# Shaping a helical minibinder against an ArsR family regulator

The target was an ArsR family transcriptional regulator from Microbacteriaceae. Its binding site was almost entirely helical, a long strip of aromatic and aliphatic side chains with charged residues along its edges.

Target sequence: MEIAESGNKAYVSASASFSALADPVRIRILERLRGADATVSDLAGDLGVSLPSMSKHLNVLQKAGFVTRHVEAQTRRCSLDPDGFARLAEWSRRFESLWMGRLDRLDAVLRAEDEDAGA

The binder had 65 residues and met that surface with two helices joined by a short loop.

Starting design: SIISELKFPKSFLKAQIALLKRAKDFLSSSKSEKSKKAAKIVEKEIKRQKKFLKKVEYLLEKLES

The predicted pose of the binder on its target:
């Protein structure tokens, strides 16, 4: 009964990463954290967003791996997590690998047709 | 059709490159070694995706002409 915990806890899909960054408010959160770490209260005040709404945005960003939270001097602070951006880059490589072989084959066919037409 | 199959990768790559460029900007303002490493990974991938996009665009132009 204790087996199994989930591989799902560690799983962060590239689709979730893309979706997390599609919201303009979440982009503003990341821009604000680029300058300095901040509390949820600081972020809510700076962006003019309610505390409940800010907490929901930060949960999405944290689950996607773009933000971490940590306790420092009894204050909970949010920071950018660069690892989420590296995972986004990994997703783009997976997309490329799905298509590259097919595109290379098509390219070779079209180049051969151009050479025949030019001759 | 092959033309319709190529339109999805084209629009997806454009959106993906725009997102990667924003990610690079976020990472470049940080002094941490972790952010510097991530920025290099992201920059390398932007270059790869731009080459890939150019290939998709070339094939679409050939097929649509």
């Amino acid at each position: 009964m204790e087996i199994a915990e989930s591989g799902n806890k560690a799983y962060v899909s590239a689709s979730a990463s893309f979706s997390a960054l599609a919201d303009p408010v979440r982009i503003r959160i990341l821009e604000r954290l680029r300058g300095a770490d901040a509390t949820v209260s600081d972020l809510a005040g700076d962006l003019g967003v309610s505390l409940p709404s800010m907490s929901k945005h930060l949960n999405v960003l944290q689950k996607a791996g773009f933000v971490t939270r940590h306790v420092e001097a009894q204050t909970r602070r949010c920071s950018l997590d660069p690892d989420g951006f590296a995972r986004l880059a990994e997703w783009s490589r997976r997309f490329e690998s799905l298509w590259m072989g097919r595109l290379d084959r098509l390219d070779a066919v079209l180049r051969a047709e151009d050479e025949d037409a030019g001759a | 059709s092959i033309i319709s199959e190529l339109k999805f990768p084209k629009s997806f790559l454009k959106a993906q490159i725009a997102l990667l460029k924003r990610a690079k900007d976020f990472l470049s303002s940080s002094k941490s070694e972790k952010s510097k490493k991530a920025a290099k990974i992201v920059e390398k991938e932007i270059k790869r995706q731009k080459k890939f996009l150019k290939k998709v665009e070339y094939l679409l132009e050939k097929l649509e002409s």

All structures and binding effects here were model predictions, so experiments might tell a different story. A script chose the swaps, and each mutant was built on and compared with the current lead, the best design up to that point. Every swap refers to a binder residue.

## Both ends of the first helix

The first mutant was E5→R/L6→H. The original glutamate only grazed the target's W99, and the leucine brushed its L103 and L106. Against the current lead, the predicted result was a tie, and neither swap was kept. The arginine found no lasting partner, while the histidine rested on target L106. The old residues probably had little grip to lose.

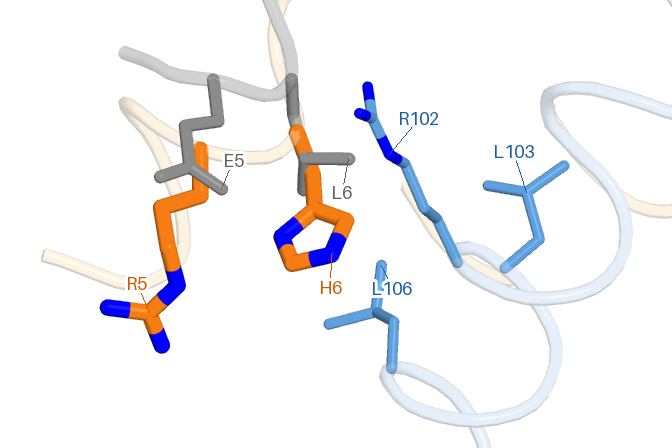
E5→R/L6→H beside target R102, L103 and L106, with old side chains in gray, new ones in orange and target residues in blue. These views use one predicted model apiece and draw its polar contacts as dashes; the text counts only contacts that most of the models share.

Next came P9→A/F26→I. The proline had sat against target F95 and W99, and the phenylalanine against target L30, E31, R34 and F85. On evaluation, this mutant was predicted to bind more strongly, and it became the current lead. The alanine kept the contact with target W99, and the isoleucine nestled against target L30, E31 and L80, although binder R22 came away from target I27. A compact, branched side chain may have suited that patch, and replacing proline may have steadied the helix, but the two effects could not be separated.

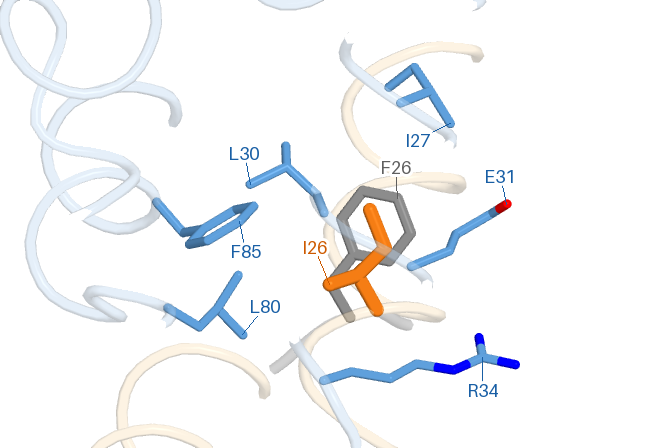
F26→I among target I27, L30, E31, R34, L80 and F85.

## Along the second helix

E45→Q changed a glutamate that lay against target A89, S92 and R93, hydrogen-bonded to that serine and sat near the similarly charged target E96. When introduced, the swap greatly improved predicted binding, and it was carried forward. The glutamine kept the same packing partners and formed a hydrogen bond to target E96. Elsewhere, new contacts included binder I26 with target F85 and binder R48 against target E96. Glutamine is about the size of glutamate but is neutral and can donate hydrogen bonds, so it likely turned a repulsion into an attraction.

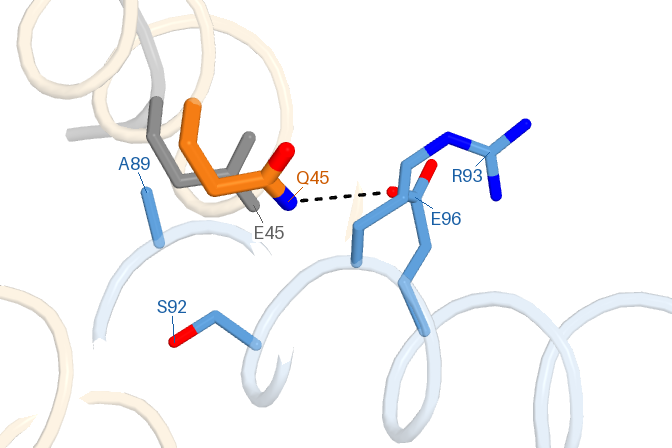
E45→Q with target A89, S92, R93 and E96.

K62→R replaced a lysine that touched target L110 and formed a salt bridge with target D114. With this swap, the binder's modelled hold was essentially unchanged, so the lysine stayed. Arginine reproduced both interactions, suggesting that either long, positive side chain could serve.

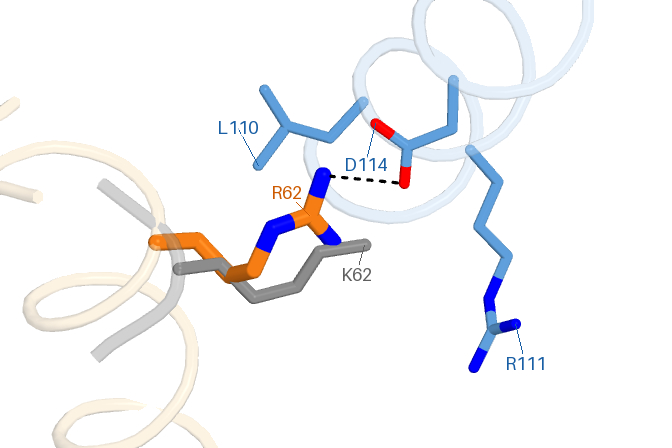
K62→R near target L110, R111 and D114.

F52→L altered a ring surrounded by target F95, E96, W99, M100 and L103. Following the swap, the binder was predicted to bind about as strongly as before, and the current lead stood. Leucine reached all of those residues except L103, while binder L59 lost touch with target L106. A sizeable hydrophobic side chain seemed sufficient here, even without a ring.

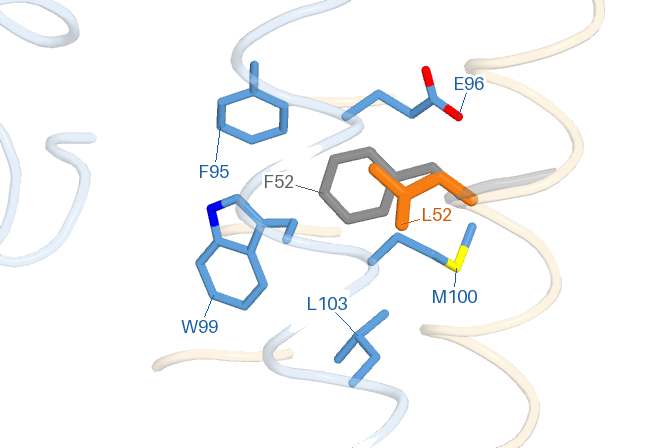
F52→L amid target F95, E96, W99, M100 and L103.

## The middle of the interface and its flanks

L19→G removed a first-helix side chain that leaned on target F18 and L21. Set against the current lead, the mutant had the advantage in predicted binding and took its place. Glycine made almost no contact with either residue, but its neighbors shifted. Binder F12 met target S15, binder R22 returned to target I27, and binder D25 gained a backbone hydrogen bond with target R34.

There were losses too, including the salt bridges from binder R22 to target E31 and from binder K34 to target D81. Glycine usually destabilizes a helix and offers little packing, so its own contacts did not explain the result. Removing bulk may have let the helix settle differently against the target.

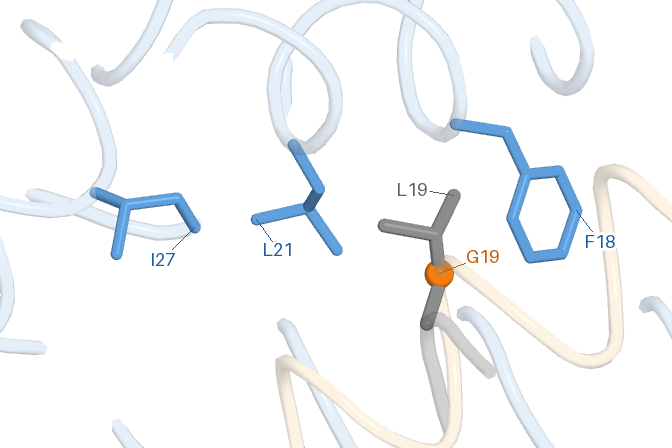
L19→G beside target F18, L21 and I27.

Q45→W replaced the glutamine that lay on target A89, S92 and R93 and hydrogen-bonded to target E96. Once evaluated, this binder was predicted to bind far more weakly than the current lead, and it was dropped. Tryptophan still touched target A89 and R93 but lost the serine contact and the hydrogen bond. On the other helix, binder F12 parted from target F18 and W91, and binder L13 from target F95. The large ring may have wedged the surfaces apart.

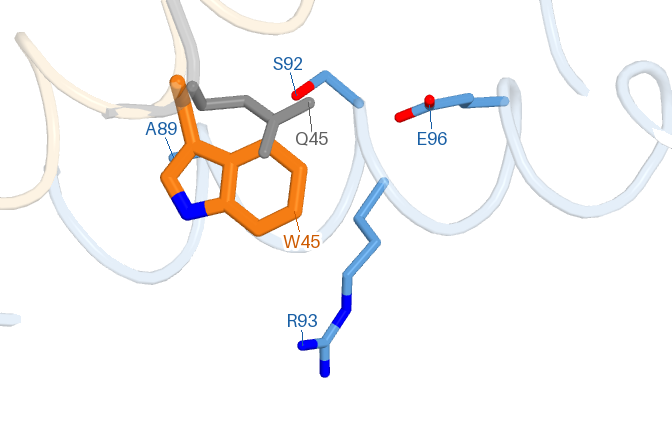
Q45→W with target A89, S92, R93 and E96.

E5→P/K55→R changed two charged residues. In the current lead, the glutamate formed a salt bridge with target R102, while the lysine lay against target L103 and D107 and paired with the charges of target D104 and D107. Introduced together, the swaps had no appreciable effect on predicted binding and were not retained. Proline rested on target W99, arginine kept target L103 and D104, and binder L63 reached target L106. The added packing may have offset the lost salt bridges.

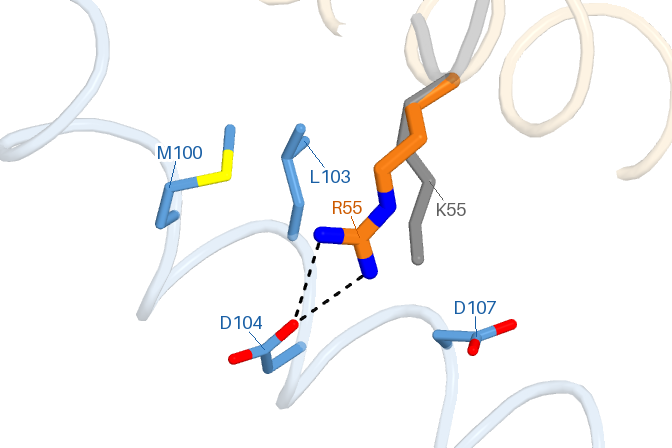
K55→R near target M100, L103, D104 and D107.

G19→S/Q45→M changed the glycine that skimmed target F18 and L21 and the glutamine bonded to target E96. With this pair, the computed hold loosened sharply, and the current lead remained. Serine made contact with target F18 and L21. Methionine preserved the packing on target A89, S92 and R93 but could not donate the hydrogen bond. Both losing that bond and restoring bulk at binder position 19 were plausible causes given the earlier mutants, though neither was isolated here.

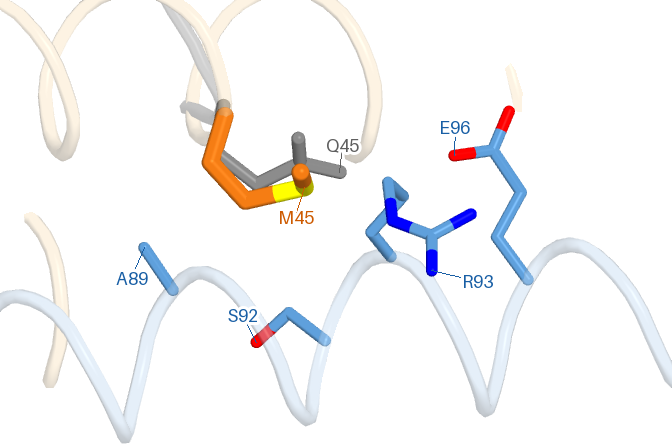
Q45→M alongside target A89, S92, R93 and E96.

Q16→D altered a glutamine that touched target F18 and hydrogen-bonded to target S92. After the swap, the binder was predicted to bind more weakly, so glutamine was retained. Aspartate kept both interactions, while binder F12 lost target S15 and binder L20 gained target L88. These contacts gave no clear explanation, but placing a charge in a partly buried spot may have carried a cost.

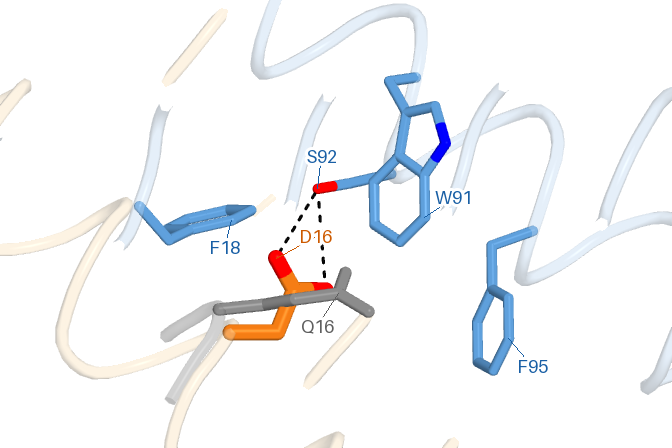
Q16→D among target F18, W91, S92 and F95.

In L20→A/R22→Q, the old leucine spanned target F18 and A89, and the old arginine lay on target I27 while hydrogen-bonding to the backbone of target L21. The predicted advantage went to the current lead by a wide margin, and the pair was discarded. Alanine reached only target F18, and glutamine kept target I27 without the hydrogen bond. Despite some new contacts nearby, binder F12 lost target S15, F18 and W91. Either shortened side chain, or both, could have changed how the first helix sat.

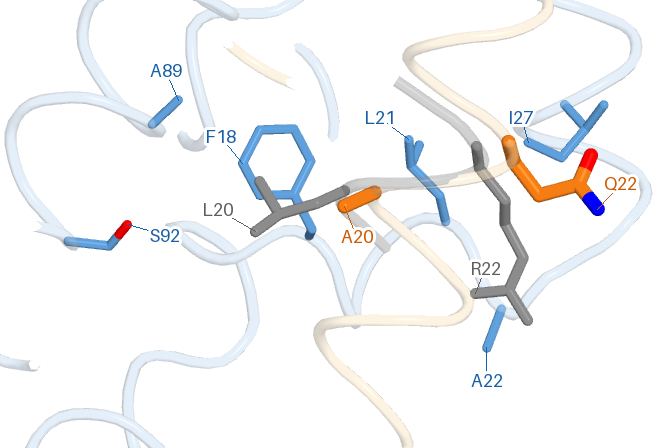
L20→A/R22→Q with target F18, L21, A22, I27, A89 and S92.

L27→F/I41→V changed a leucine resting on target P82 and F85 and an isoleucine resting on target A86. On evaluation, the mutant was expected to bind more weakly than the current lead and was set aside. Phenylalanine added target L80 to the leucine's partners, and valine kept target A86, but binder I26 lost target E31 and L80. The ring may have crowded its neighbor, although the smaller valine could also have contributed.

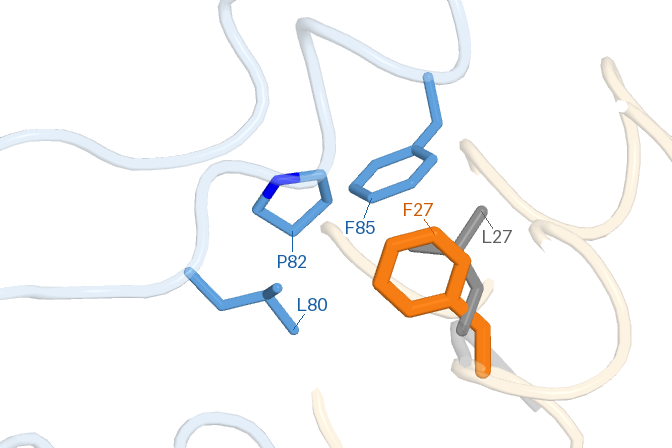
L27→F beside target L80, P82 and F85.

## The aromatic patch by the binder's N-terminus

A9→V/L13→V enlarged an alanine touching target W99 and shortened a leucine touching target F95. When introduced, the pair left predicted binding about the same and was not adopted. Binder V9 contacted both aromatic residues, whereas binder V13 scarcely reached target F95. One position may have made up for the other.

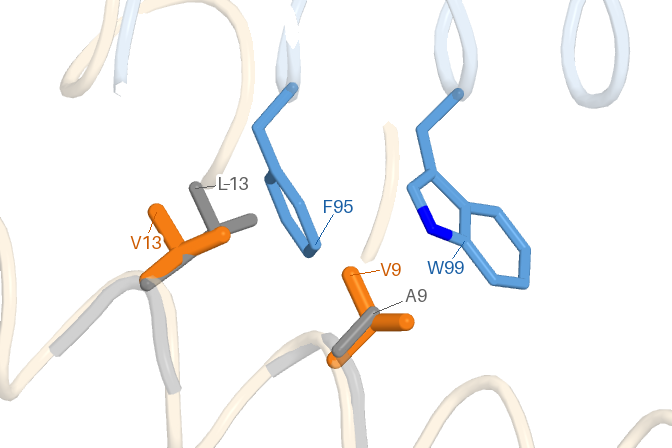
A9→V/L13→V next to target F95 and W99.

F8→Y added a hydroxyl to a ring that lay against target Y11. With tyrosine there, the modelled hold was much as before, and the current lead stayed. The new ring had no consistent target contact, which suggested that the old one had contributed little.

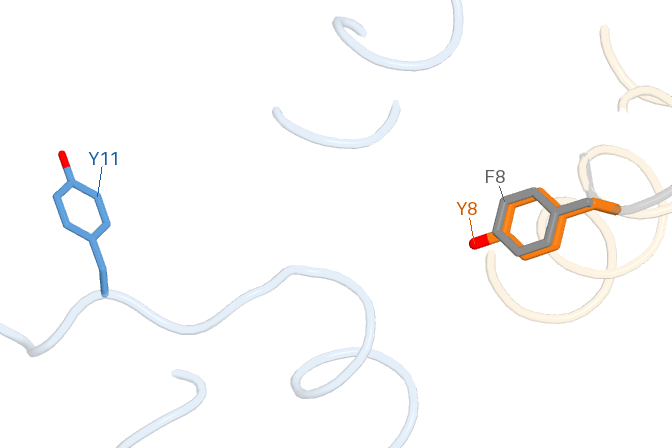
F8→Y beside target Y11.

F8→W exchanged the same phenylalanine, still against target Y11, for a larger ring. Following this swap, predicted binding was about as strong as before, and phenylalanine remained. Tryptophan lay on target F95 and W99 instead. The position appeared to accept different aromatic residues without depending on any one contact.

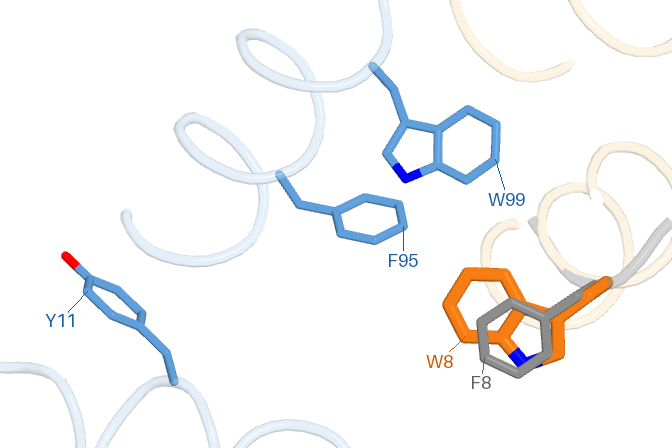
F8→W with target Y11, F95 and W99.

## Charges at the ends of the second helix

K34→H replaced a lysine that leaned on target P82 and formed a salt bridge with target D83. Mutant and current lead tied in predicted binding, so the swap was left behind. Histidine touched both residues and hydrogen-bonded to the aspartate, perhaps standing in for the salt bridge.

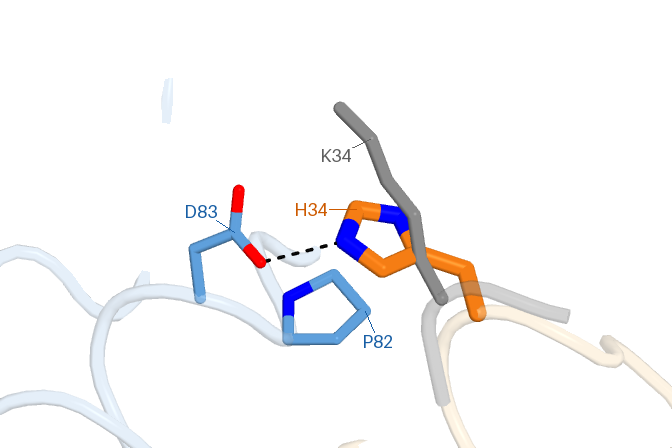
K34→H near target P82 and D83.

K62→H replaced the lysine paired with target D114. When evaluated, this binder was predicted to bind about as strongly as the current lead, which stayed in place. Histidine gave up the salt bridge and rested on target L110, suggesting that this outlying charge pair was dispensable.

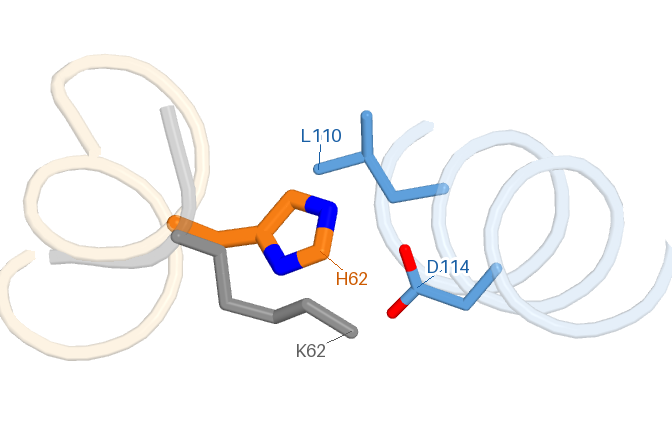
K62→H near target L110 and D114.

## The whole interface

The best design overall carried P9→A/L19→G/F26→I/E45→Q. It was predicted to bind far better than the starting design, and its interface was modelled with confidence.

Final design: SIISELKFAKSFLKAQIAGLKRAKDILSSSKSEKSKKAAKIVEKQIKRQKKFLKKVEYLLEKLES

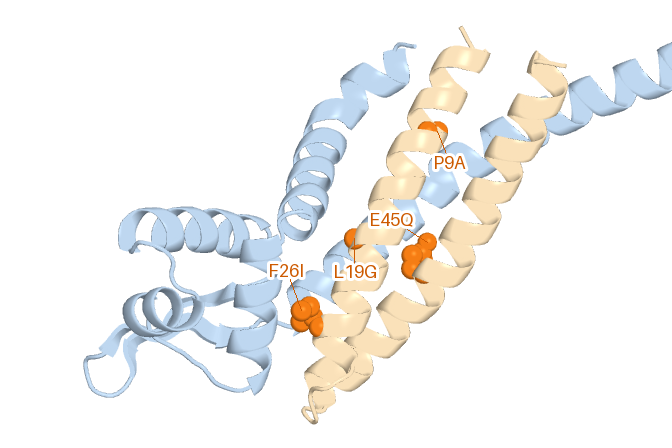
The final complex, with the target in pale blue, the binder in pale orange and side chains that differ from the start as orange spheres.

Above all, the predictions favored a neutral hydrogen-bond donor of modest size at binder position 45, facing target E96. Glutamine far outperformed glutamate and tryptophan, and methionine appeared only in a much poorer double mutant. They also favored glutamine over aspartate at binder position 16, by target S92, and glycine over leucine at position 19. Alanine at 9 and isoleucine at 26 were favored as a pair.

Hydrophobic packing carried much of the remaining modelled interface. Binder F12 sat among the target's aromatic rings, binder L20 on target F18 and A89, and binder I26 and L27 around target F85. Binder position 52, by target F95 and W99, took either phenylalanine or leucine. Binder positions 5, 8, 34, 55 and 62 tolerated the swaps tried without benefiting.

The predictions argued against negative charge at binder positions 16 and 45, and against bulk at 19 and 45. On the evidence of paired swaps alone, they also disfavored shortening binder L20 and R22 together, or enlarging binder L27 while trimming I41.